# Mutating a minibinder against a PTS EIIA domain

The target is a PTS EIIA type-4 domain-containing protein from Erysipelotrichaceae, possibly represented here by just one domain.

Target sequence: MIGILIIGHGHLPSGFKSALEVIMGNQPHVYTVDFPSTDTATELQKNLDEAYVCMKDYEHVIVFADLLSGSPFNAAIMKAMQEEKYHVFYGCNLGMLLDTAVKVSMEEDIDTILAQVSTIGKEQVGMFTASASEDDPFDD

Starting binder, 63 residues: MDEFTEEAAEVFRKQSRRAQRGVLRRLLAFVDSLPDGDNRRYYRTLYDVLAEIAAANPGNPDN

Computed backbone of the complex, before any changes:
């Protein structure tokens, strides 16, 4: 069984879970740890430890941290250093979270899921193009 | 040395030699995946601290 843990600054993680639940319904295997301005690093670590206890029986946990080198990301890689079942990504968007949640619910293989996360995340970010020329790099 | 590196070092010292080698391998791979810049230097420093710990005191015997 694969769990998903979303961590990050402010209420971004609970906001992501809220959005996932609007789209997909109840997400019992998605856990969140917020890091609002009122919390210290000590409180962040306490909340993470509580999530890790709740997720003790998952064979794998995919962790989505908001920012590289932020406190949530660093705390998560410390856990991944101790236990290889924790797989940590930095940088997340709703598209990659949705895709991952679907694959987890379909019981896809962990190595297959992990291999695709970053590619899917990059595909879900873009700009509406004003030009229709895909093959032609306009120099205008 | 910042607080995160100090905490990581404390955890790392208690790990078995096998676990320490695994950590160093994964951390070095992570450092190598980062573009040149402040983030790469930060995690390279962490790697260097942990590698020095492993070389001086290789940790507990493997389980």
């Amino acid at each position: 069984m694969i769990g998903i843990l979303i961590i990050g600054h402010g209420h971004l993680p609970s906001g992501f879970k809220s959005a996932l639940e609007v789209i997909m319904g109840n997400q019992p295997h998605v856990y969140t740890v917020d890091f609002p301005s009122t919390d210290t690093a000590t409180e962040l670590q306490k909340n993470l430890d509580e999530a890790y206890v709740c997720m003790k029986d998952y064979e794998h946990v995919i962790v989505f941290a908001d920012l590289l080198s932020g406190s949530p990301f660093n705390a998560a890689i410390m856990k991944a250093m101790q236990e290889e079942k924790y797989h940590v990504f930095y940088g997340c968007n709703l598209g990659m979270l949705l895709d991952t949640a679907v694959k987890v619910s379909m019981e896809e293989d962990i190595d297959t899921i992990l291999a695709q996360v970053s590619t899917i995340g990059k595909e879900q970010v873009g700009m509406f193009t004003a030009s229709a020329s895909e093959d032609d790099p306009f120099d205008d | 040395m910042d607080e995160f590196t100090e905490e990581a070092a404390e955890v790392f010292r208690k790990q078995s030699r096998r676990a320490q080698r695994g950590v160093l391998r994964r951390l070095l791979a992570f450092v190598d995946s980062l573009p040149d810049g402040d983030n790469r230097r930060y995690y390279r420093t962490l790697y260097d601290v942990l590698a020095e710990i492993a070389a001086a005191n290789p940790g507990n015997p493997d389980n």

The site on the target spans helical residues Phe73, Asn74, Ile77, Met78, Ala80, Met81 and Gln82, strand residue Tyr90, and loop residues Leu68, Ser69 and Glu84. Below, residues numbered 68 or higher are always the target's, and lower numbers the binder's.

All structures and outcomes here are computed predictions, untested by experiment. Each trial mutates the best design so far, called the template, and is compared with it.

## Trial 1: R26H

Arg26, in binder helix 2, hydrogen-bonds to the target backbone at Ala80 and Met81 and rests against Glu84. True or false: R26H would boost predicted affinity.

Prediction: False; affinity goes down, and the template stays. His26 keeps no stable contact, probably because histidine lacks arginine's reach and reliable positive charge.

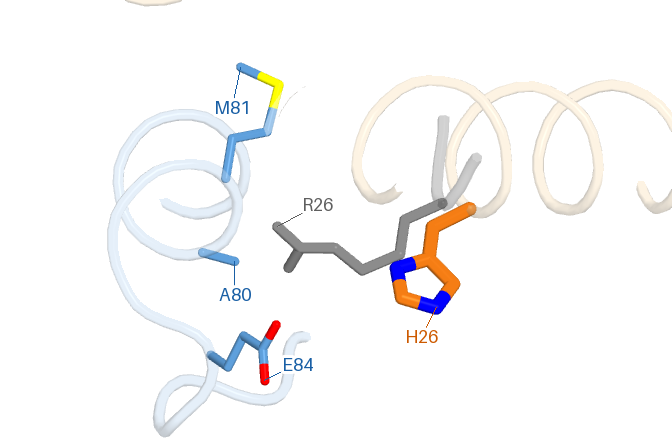
R26H near Ala80, Met81 and Glu84, with the old side chain gray, the new one orange and target residues blue. These views use one predicted model apiece and draw its polar contacts as dashes; only those that persist from model to model count as bonds in the text.

## Trial 2: Q15H, F30H, Y43E

Loop residue Gln15 hydrogen-bonds to the Met81 backbone. Phe30, in helix 2, lies against Leu68, Phe73 and Tyr90. Tyr43, in helix 3, touches Leu68, Ser69, Phe73, Asn74 and Ile77, hydrogen-bonding to Asn74 and the Ser69 backbone. Is this trio an upgrade?

Prediction: No, a large downgrade, and it is dropped. The binder cannot be placed with confidence. Putting polar or charged groups on a largely hydrophobic patch is a plausible cause, though no single mutation can be blamed.

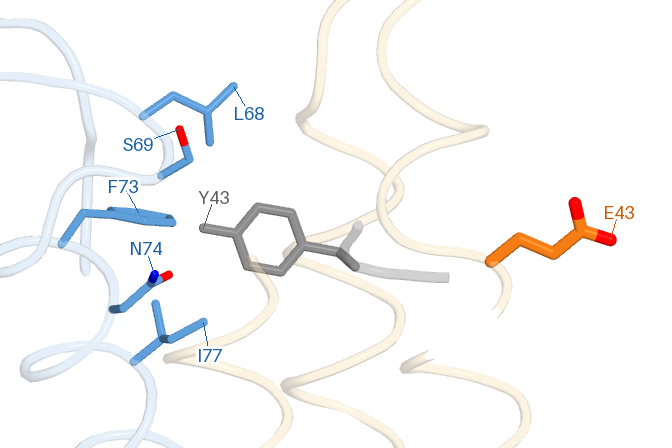
Y43E overlaid on the earlier pose, with Leu68, Ser69, Phe73, Asn74 and Ile77.

## Trial 3: F4L

Phe4, in helix 1, covers the target's Asn74, Ile77 and Met78. What's the binding outcome of F4L?

Prediction: A reduction, so Phe4 stays. Leu4 reaches Asn74 and Met78 but misses Ile77, and Arg26 loses its bond to Ala80. Leucine probably covers this surface less well than a flat ring.

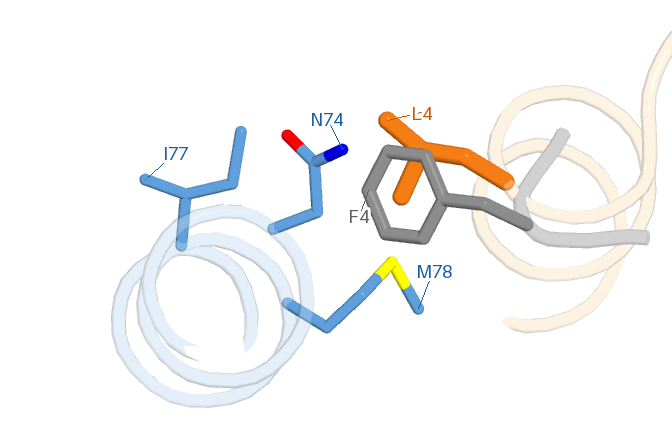
F4L beside Asn74, Ile77 and Met78.

## Trial 4: Q15L, V23F

Gln15 bonds to the backbone of the target's Met81, while Val23, in helix 2, leans on the same residue. True or false: this pair would raise predicted affinity.

Prediction: True, affinity goes up, and both mutations enter the template. Leu15 nestles against Met81, Phe23 spans Ile77 and Met81, and the binder's Val11 and Phe12 now meet Met81 too. Enclosing the greasy methionine seems worth more than the lost hydrogen bond.

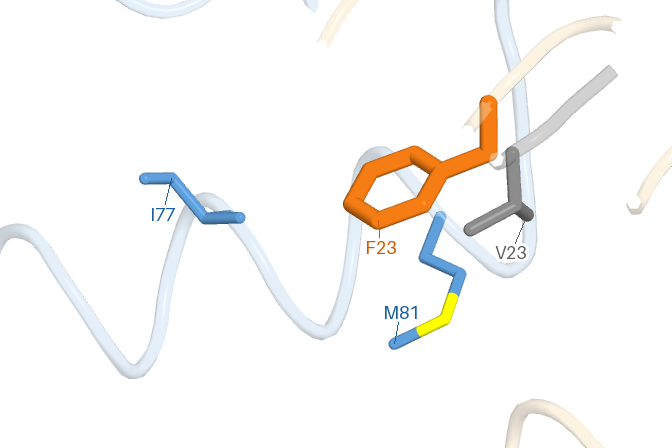
V23F with Ile77 and Met81.

## Trial 5: V49R

Val49, in helix 3, has no lasting contact with the target. Is V49R an upgrade?

Prediction: No, more of a sidegrade, and it is not kept. Arg49 also stays clear of the target, so its charge presumably has little to act on.

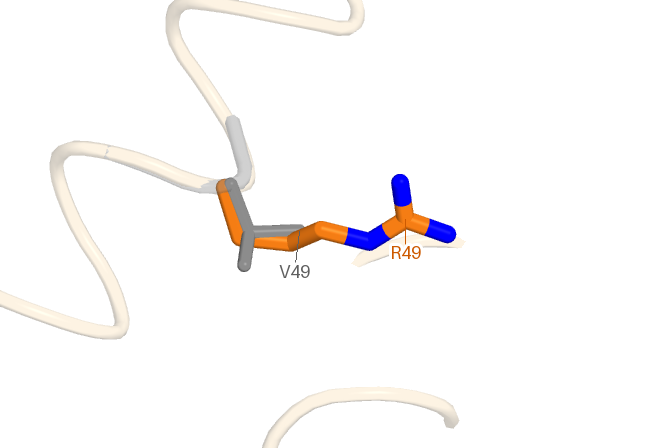
V49R, with no target residue close enough to draw.

## Trial 6: R26K

In this template, Arg26 hydrogen-bonds to the backbone of the target's Ala80. What's the binding outcome of R26K?

Prediction: No meaningful shift; Arg26 stays. Lys26 loses that bond and only grazes Glu84. Since lysine is tolerated and histidine is not, a long, positive side chain may matter more than the particular bond.

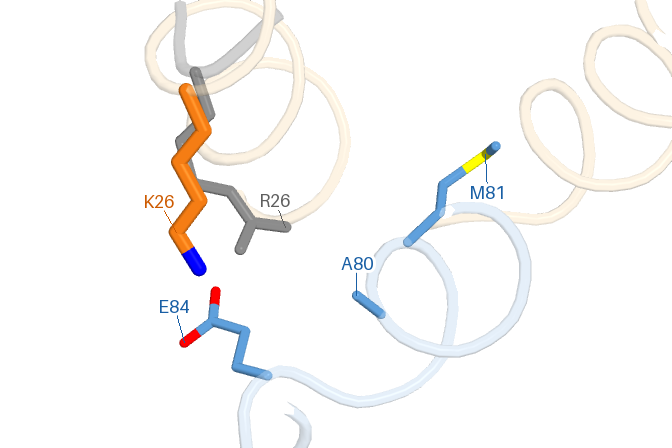
R26K near Ala80, Met81 and Glu84.

## Trial 7: V11K, F12K, Y43K

In helix 1, Val11 touches Met78, Met81 and Gln82, and Phe12 touches Met81. Tyr43 sits against Leu68, Ser69, Phe73 and Asn74, hydrogen-bonding to Ser69 and Asn74. True or false: these lysines would boost predicted affinity.

Prediction: False; affinity falls steeply, and the template stands. No dependable binding position emerges. Burying charges against uncharged, mostly oily surfaces is probably too costly.

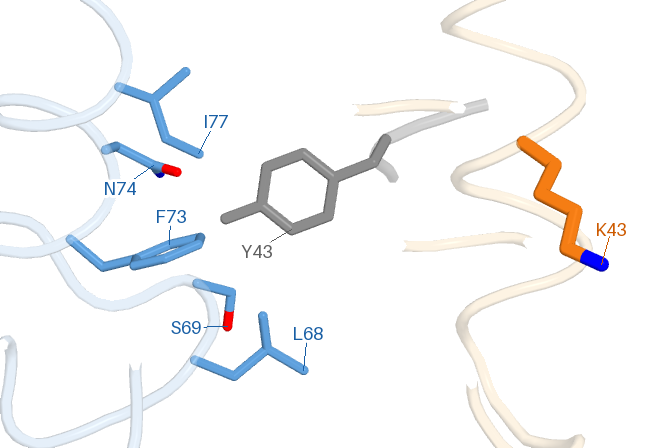
Y43K overlaid on the earlier pose, with Leu68, Ser69, Phe73, Asn74 and Ile77.

## Trial 8: T5H, R17S, N39Q

Thr5 in helix 1 and Arg17 in helix 2 make no stable target contact. Asn39, in helix 3, touches Leu68 and hydrogen-bonds to Ser69. Is this set an upgrade?

Prediction: Yes, an upgrade, and all three are carried forward. Gln39 keeps the old contacts and adds a hydrogen bond to the Leu68 backbone. Tyr42 gains one to Asn74, while Val11 leaves Met78. Glutamine's extra reach may help, but His5 and Ser17, though off the interface, could also contribute.

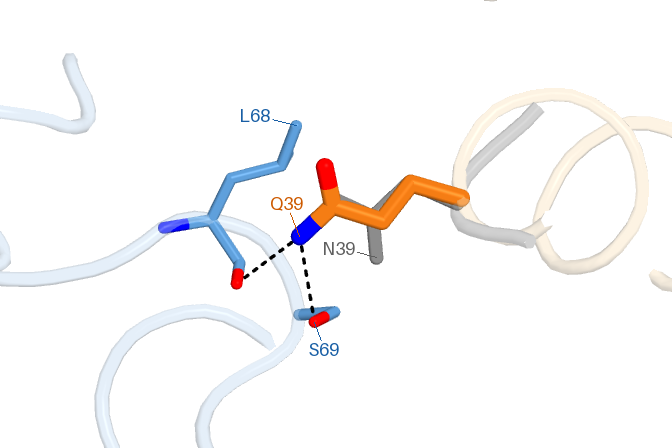
N39Q with Leu68 and Ser69.

## Trial 9: F4W, F30Y

Phe4 now lies on Asn74 and Met78, and Phe30 on Leu68, Phe73 and Tyr90. What's the binding outcome of enlarging both?

Prediction: A reduction, so neither is kept. Trp4 adds Ile77, and Tyr30 trades its packing against Leu68 for a hydrogen bond to that residue's backbone. Gln39 loses its own bond there, and Tyr42 its bond to Asn74. The bulkier rings may unsettle their neighbors.

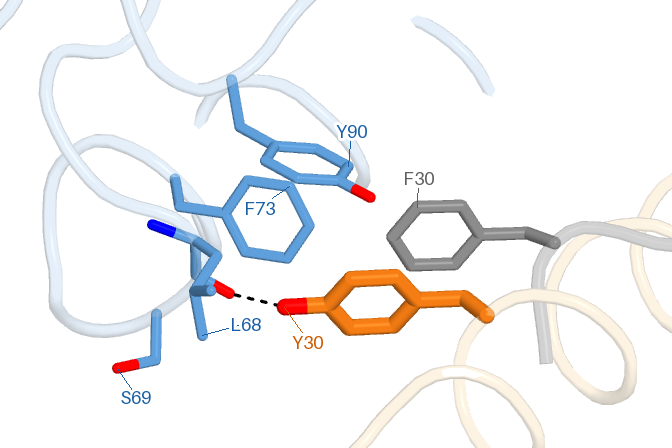
F30Y among Leu68, Ser69, Phe73 and Tyr90.

## Trial 10: L15W, Q39G

Leu15 rests on the target's Met81, and Gln39 hydrogen-bonds to Ser69 and the Leu68 backbone. True or false: this pair would strengthen predicted binding.

Prediction: False; affinity goes down, and the template is unchanged. Trp15 still meets Met81, but Gly39 merely brushes Leu68. The missing hydrogen bonds and glycine's poor fit in helices are likely costs, although tryptophan may share the blame.

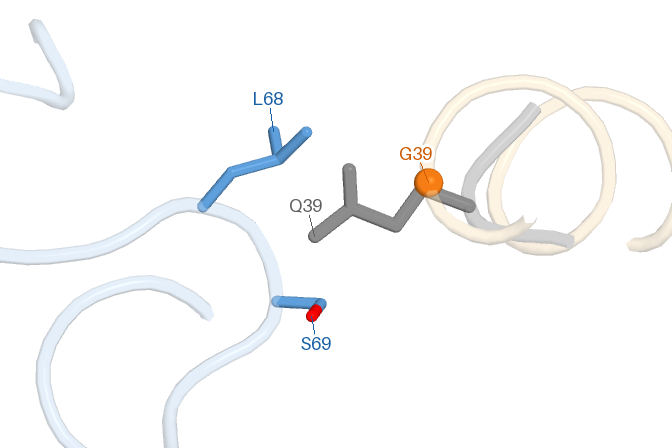
Q39G beside Leu68 and Ser69.

## Trial 11: A9M, V49R, P61D

Ala9 in helix 1, Val49 in helix 3 and loop residue Pro61 all lack a steady hold on the target. Is changing them an upgrade?

Prediction: No, a sidegrade, and none is adopted. The replacements also stay off the target, which probably explains the tie. Val11 regains Met78 and Arg26 bonds to Ala80, without evident benefit.

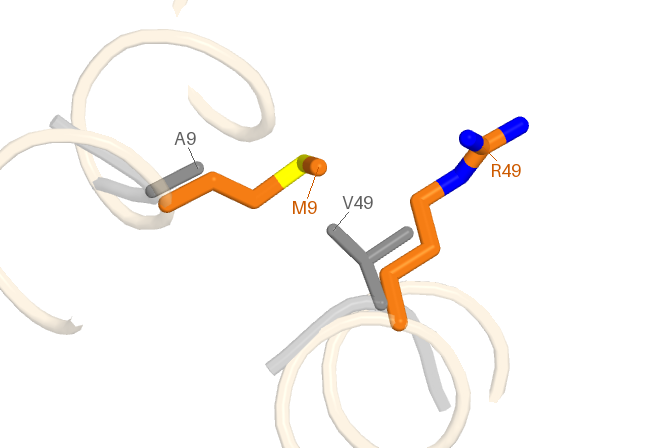
A9M and V49R, with no target residue close enough to draw.

## Trial 12: L27F

Leu27, in helix 2, makes no consistent target contact. What's the binding outcome of L27F?

Prediction: An improvement, and Phe27 joins the template. It only skims Ile77, while Phe23 loses Ile77 and Tyr42 loses its bond to Asn74. These contacts do not explain the gain; better packing within the binder is one possibility.

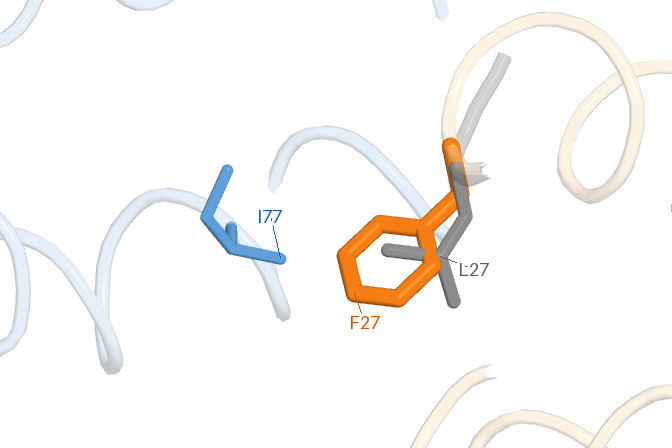
L27F near Ile77.

## Trial 13: F12L

Phe12 is part of the binder's cluster around the target's Met81. True or false: F12L would boost predicted affinity.

Prediction: False; affinity drops, so Phe12 remains. Leu12 still touches Met81, and Phe23 regains Ile77, so the contacts give no clear reason. Aromatic rings often pair well with methionine sulfur, which leucine may not match.

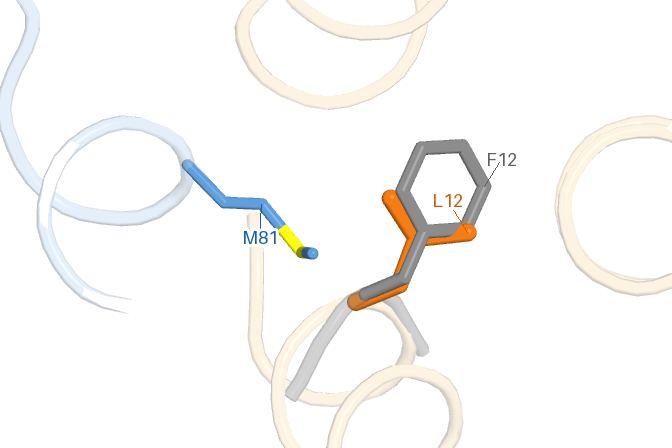
F12L against Met81.

## Trial 14: A8V, Y43E

Ala8, in helix 1, lightly brushes Met78 and Met81. Tyr43 retains its packing from Leu68 to Asn74 and its bonds to Ser69 and Asn74. Is this pair an upgrade?

Prediction: No, a severe downgrade, and it is discarded. Val8 meets Met78, but Glu43 holds nothing steadily. The binder shifts, pulling Val11, Phe12 and Leu15 off Met81. Every variant lacking Tyr43 fares badly, suggesting an anchor, though each carries other mutations too.

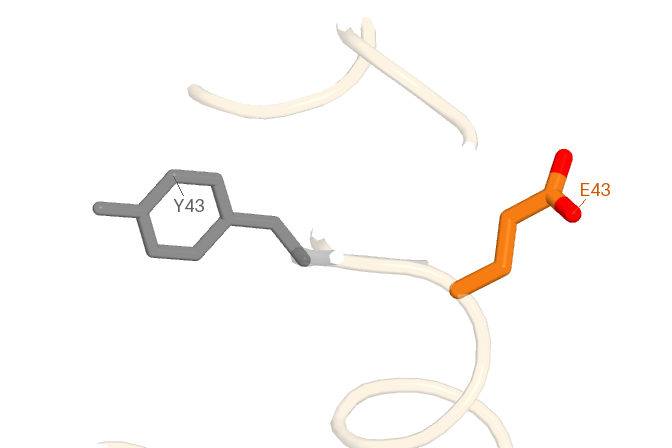
Y43E, with the old binder overlaid on the new pose and no target residue close enough to draw.

## Trial 15: V11P, Q39N

Val11 touches Met81 and Gln82, while Gln39 hydrogen-bonds to Ser69 and the Leu68 backbone. What's the binding outcome of this pair?

Prediction: A large reduction; the template stays. Pro11 keeps valine's contacts, and Asn39 loses only the Leu68 bond. Because earlier templates tolerate Asn39, suspicion falls mainly on proline, which interrupts a helix's backbone hydrogen bonding.

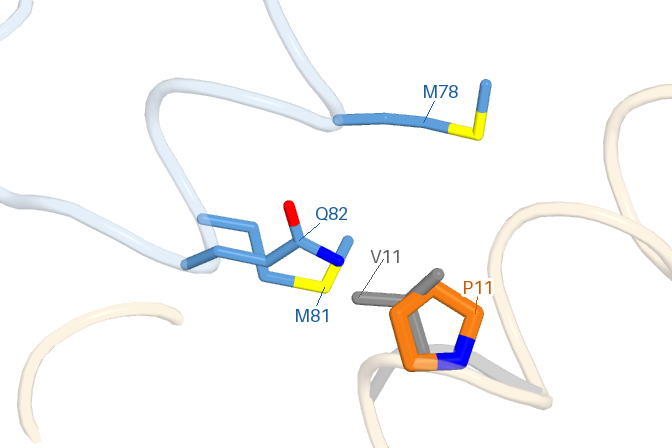
V11P near Met78, Met81 and Gln82.

## Trial 16: E7P, F12T, L15F

Glu7, in helix 1, lies against the target's Met78, and Phe12 and Leu15 against Met81. True or false: these mutations would raise predicted affinity.

Prediction: False; affinity falls sharply, and none is retained. The complex has no reliable arrangement. Proline may distort helix 1 while threonine strips cover from Met81, and Phe15's own effect cannot be separated.

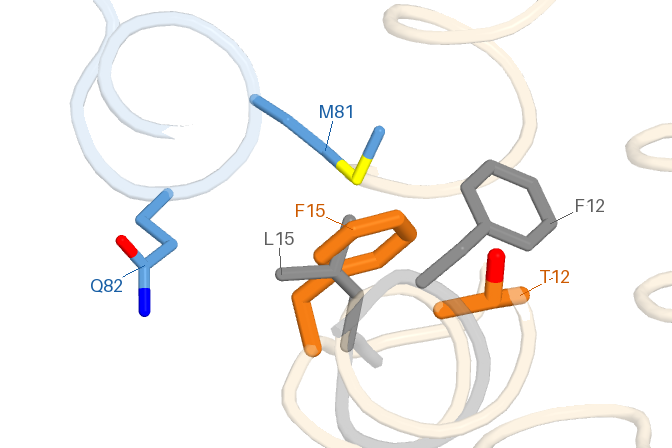
L15F and F12T overlaid on the earlier pose, with Met81 and Gln82.

## Trial 17: F23W, F30Y, Y42F

Phe23 touches Met81, and Phe30 touches Leu68, Phe73 and Tyr90. Tyr42, in helix 3, just grazes Asn74. Are these aromatic swaps an upgrade?

Prediction: No, a large downgrade, so all are dropped. Each new ring keeps the old partners, though the binder's Leu34 loses Tyr90 and Val11 gains Met78. That hardly accounts for the drop. Both variants with Tyr30 lose ground, hinting that its hydroxyl suits this hydrophobic patch poorly.

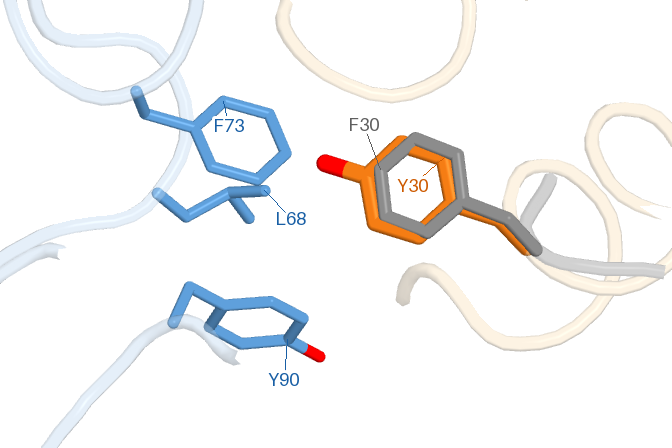
F30Y with Leu68, Phe73 and Tyr90.

## Trial 18: F4Q

Phe4 still covers the target's Asn74 and Met78. What's the binding outcome of F4Q?

Prediction: A large reduction, and Phe4 stays. Gln4 hydrogen-bonds to Asn74 but lets go of Met78, and Leu34 slips off Tyr90. The new bond apparently cannot replace hydrophobic cover, which fits leucine's milder loss here.

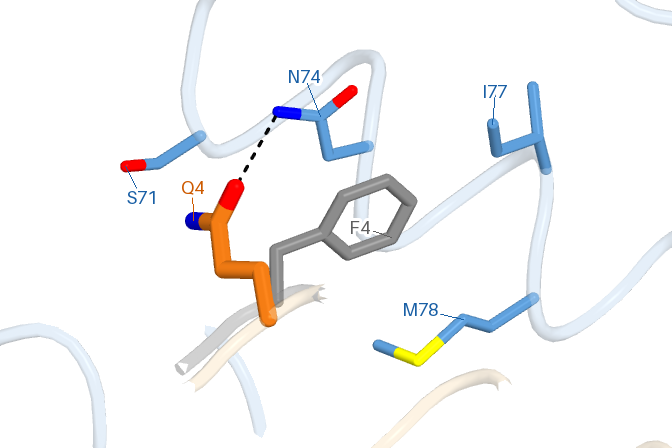
F4Q near Ser71, Asn74, Ile77 and Met78.

## Trial 19: F23M, L34V

Phe23 rests on Met81, and loop residue Leu34 on Leu68 and Tyr90. True or false: this pair would boost predicted affinity.

Prediction: False; affinity goes down, and the template holds. Met23 keeps Met81, but the shorter Val34 reaches only Leu68. Leu15 leaves Met81 and Arg26 loses a salt bridge to Glu84, although Tyr42 bonds to Asn74. Smaller side chains probably loosen the packing at both patches.

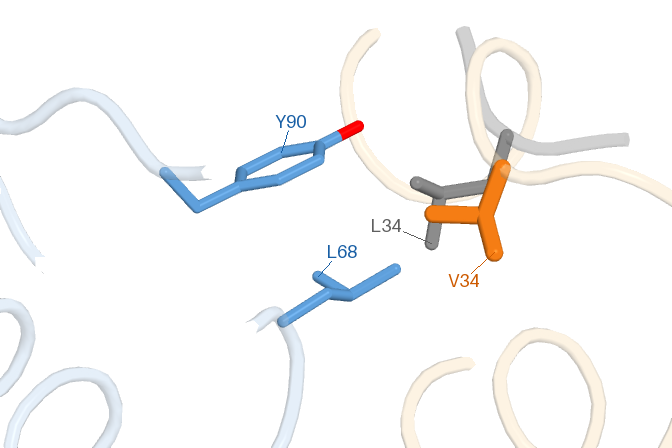
L34V beside Leu68 and Tyr90.

## What this target wants from a binder

The best design is the template from trial 12, carrying T5H, Q15L, R17S, V23F, L27F and N39Q. It is predicted to bind far better than the start, with a confidently modelled interface.

Final sequence: MDEFHEEAAEVFRKLSSRAQRGFLRRFLAFVDSLPDGDQRRYYRTLYDVLAEIAAANPGNPDN

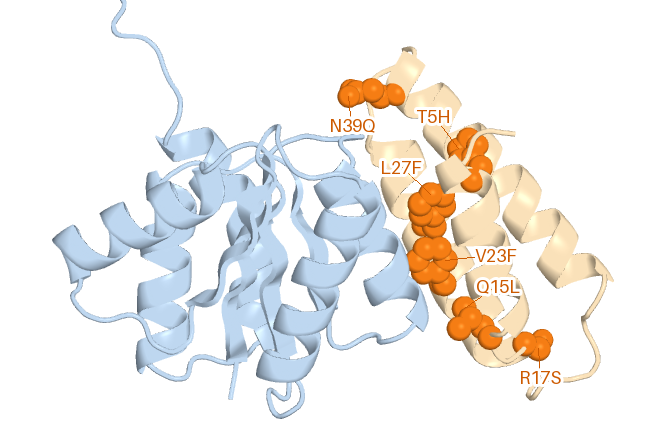
The final complex, with the target pale blue, the binder pale orange and side chains that differ from the start as orange spheres.

The predictions favor hydrophobic cover for the target's methionines: Val11, Phe12, Leu15 and Phe23 around Met81, and Phe4, beside Glu7, over Met78. They also favor Phe30 and Leu34 against the target's Leu68 and Tyr90, with Phe27 helping for less obvious reasons.

Polar contacts appear most useful alongside that packing. Tyr43 offers a ring plus hydrogen bonds to the target's Ser69 and Asn74, and Gln39 reaches Ser69 and the Leu68 backbone. Position 26 suits arginine or lysine, near the target's Glu84.

The predictions argue against charges on the hydrophobic patches, proline in helix 1, and shrinking the side chains that pack at the interface. Extra bulk is no guarantee either, since every variant adding tryptophan fares worse. Several of these lessons rest on combined mutations, so the firmest concern Phe4, Phe12, Arg26 and Phe27, each examined alone.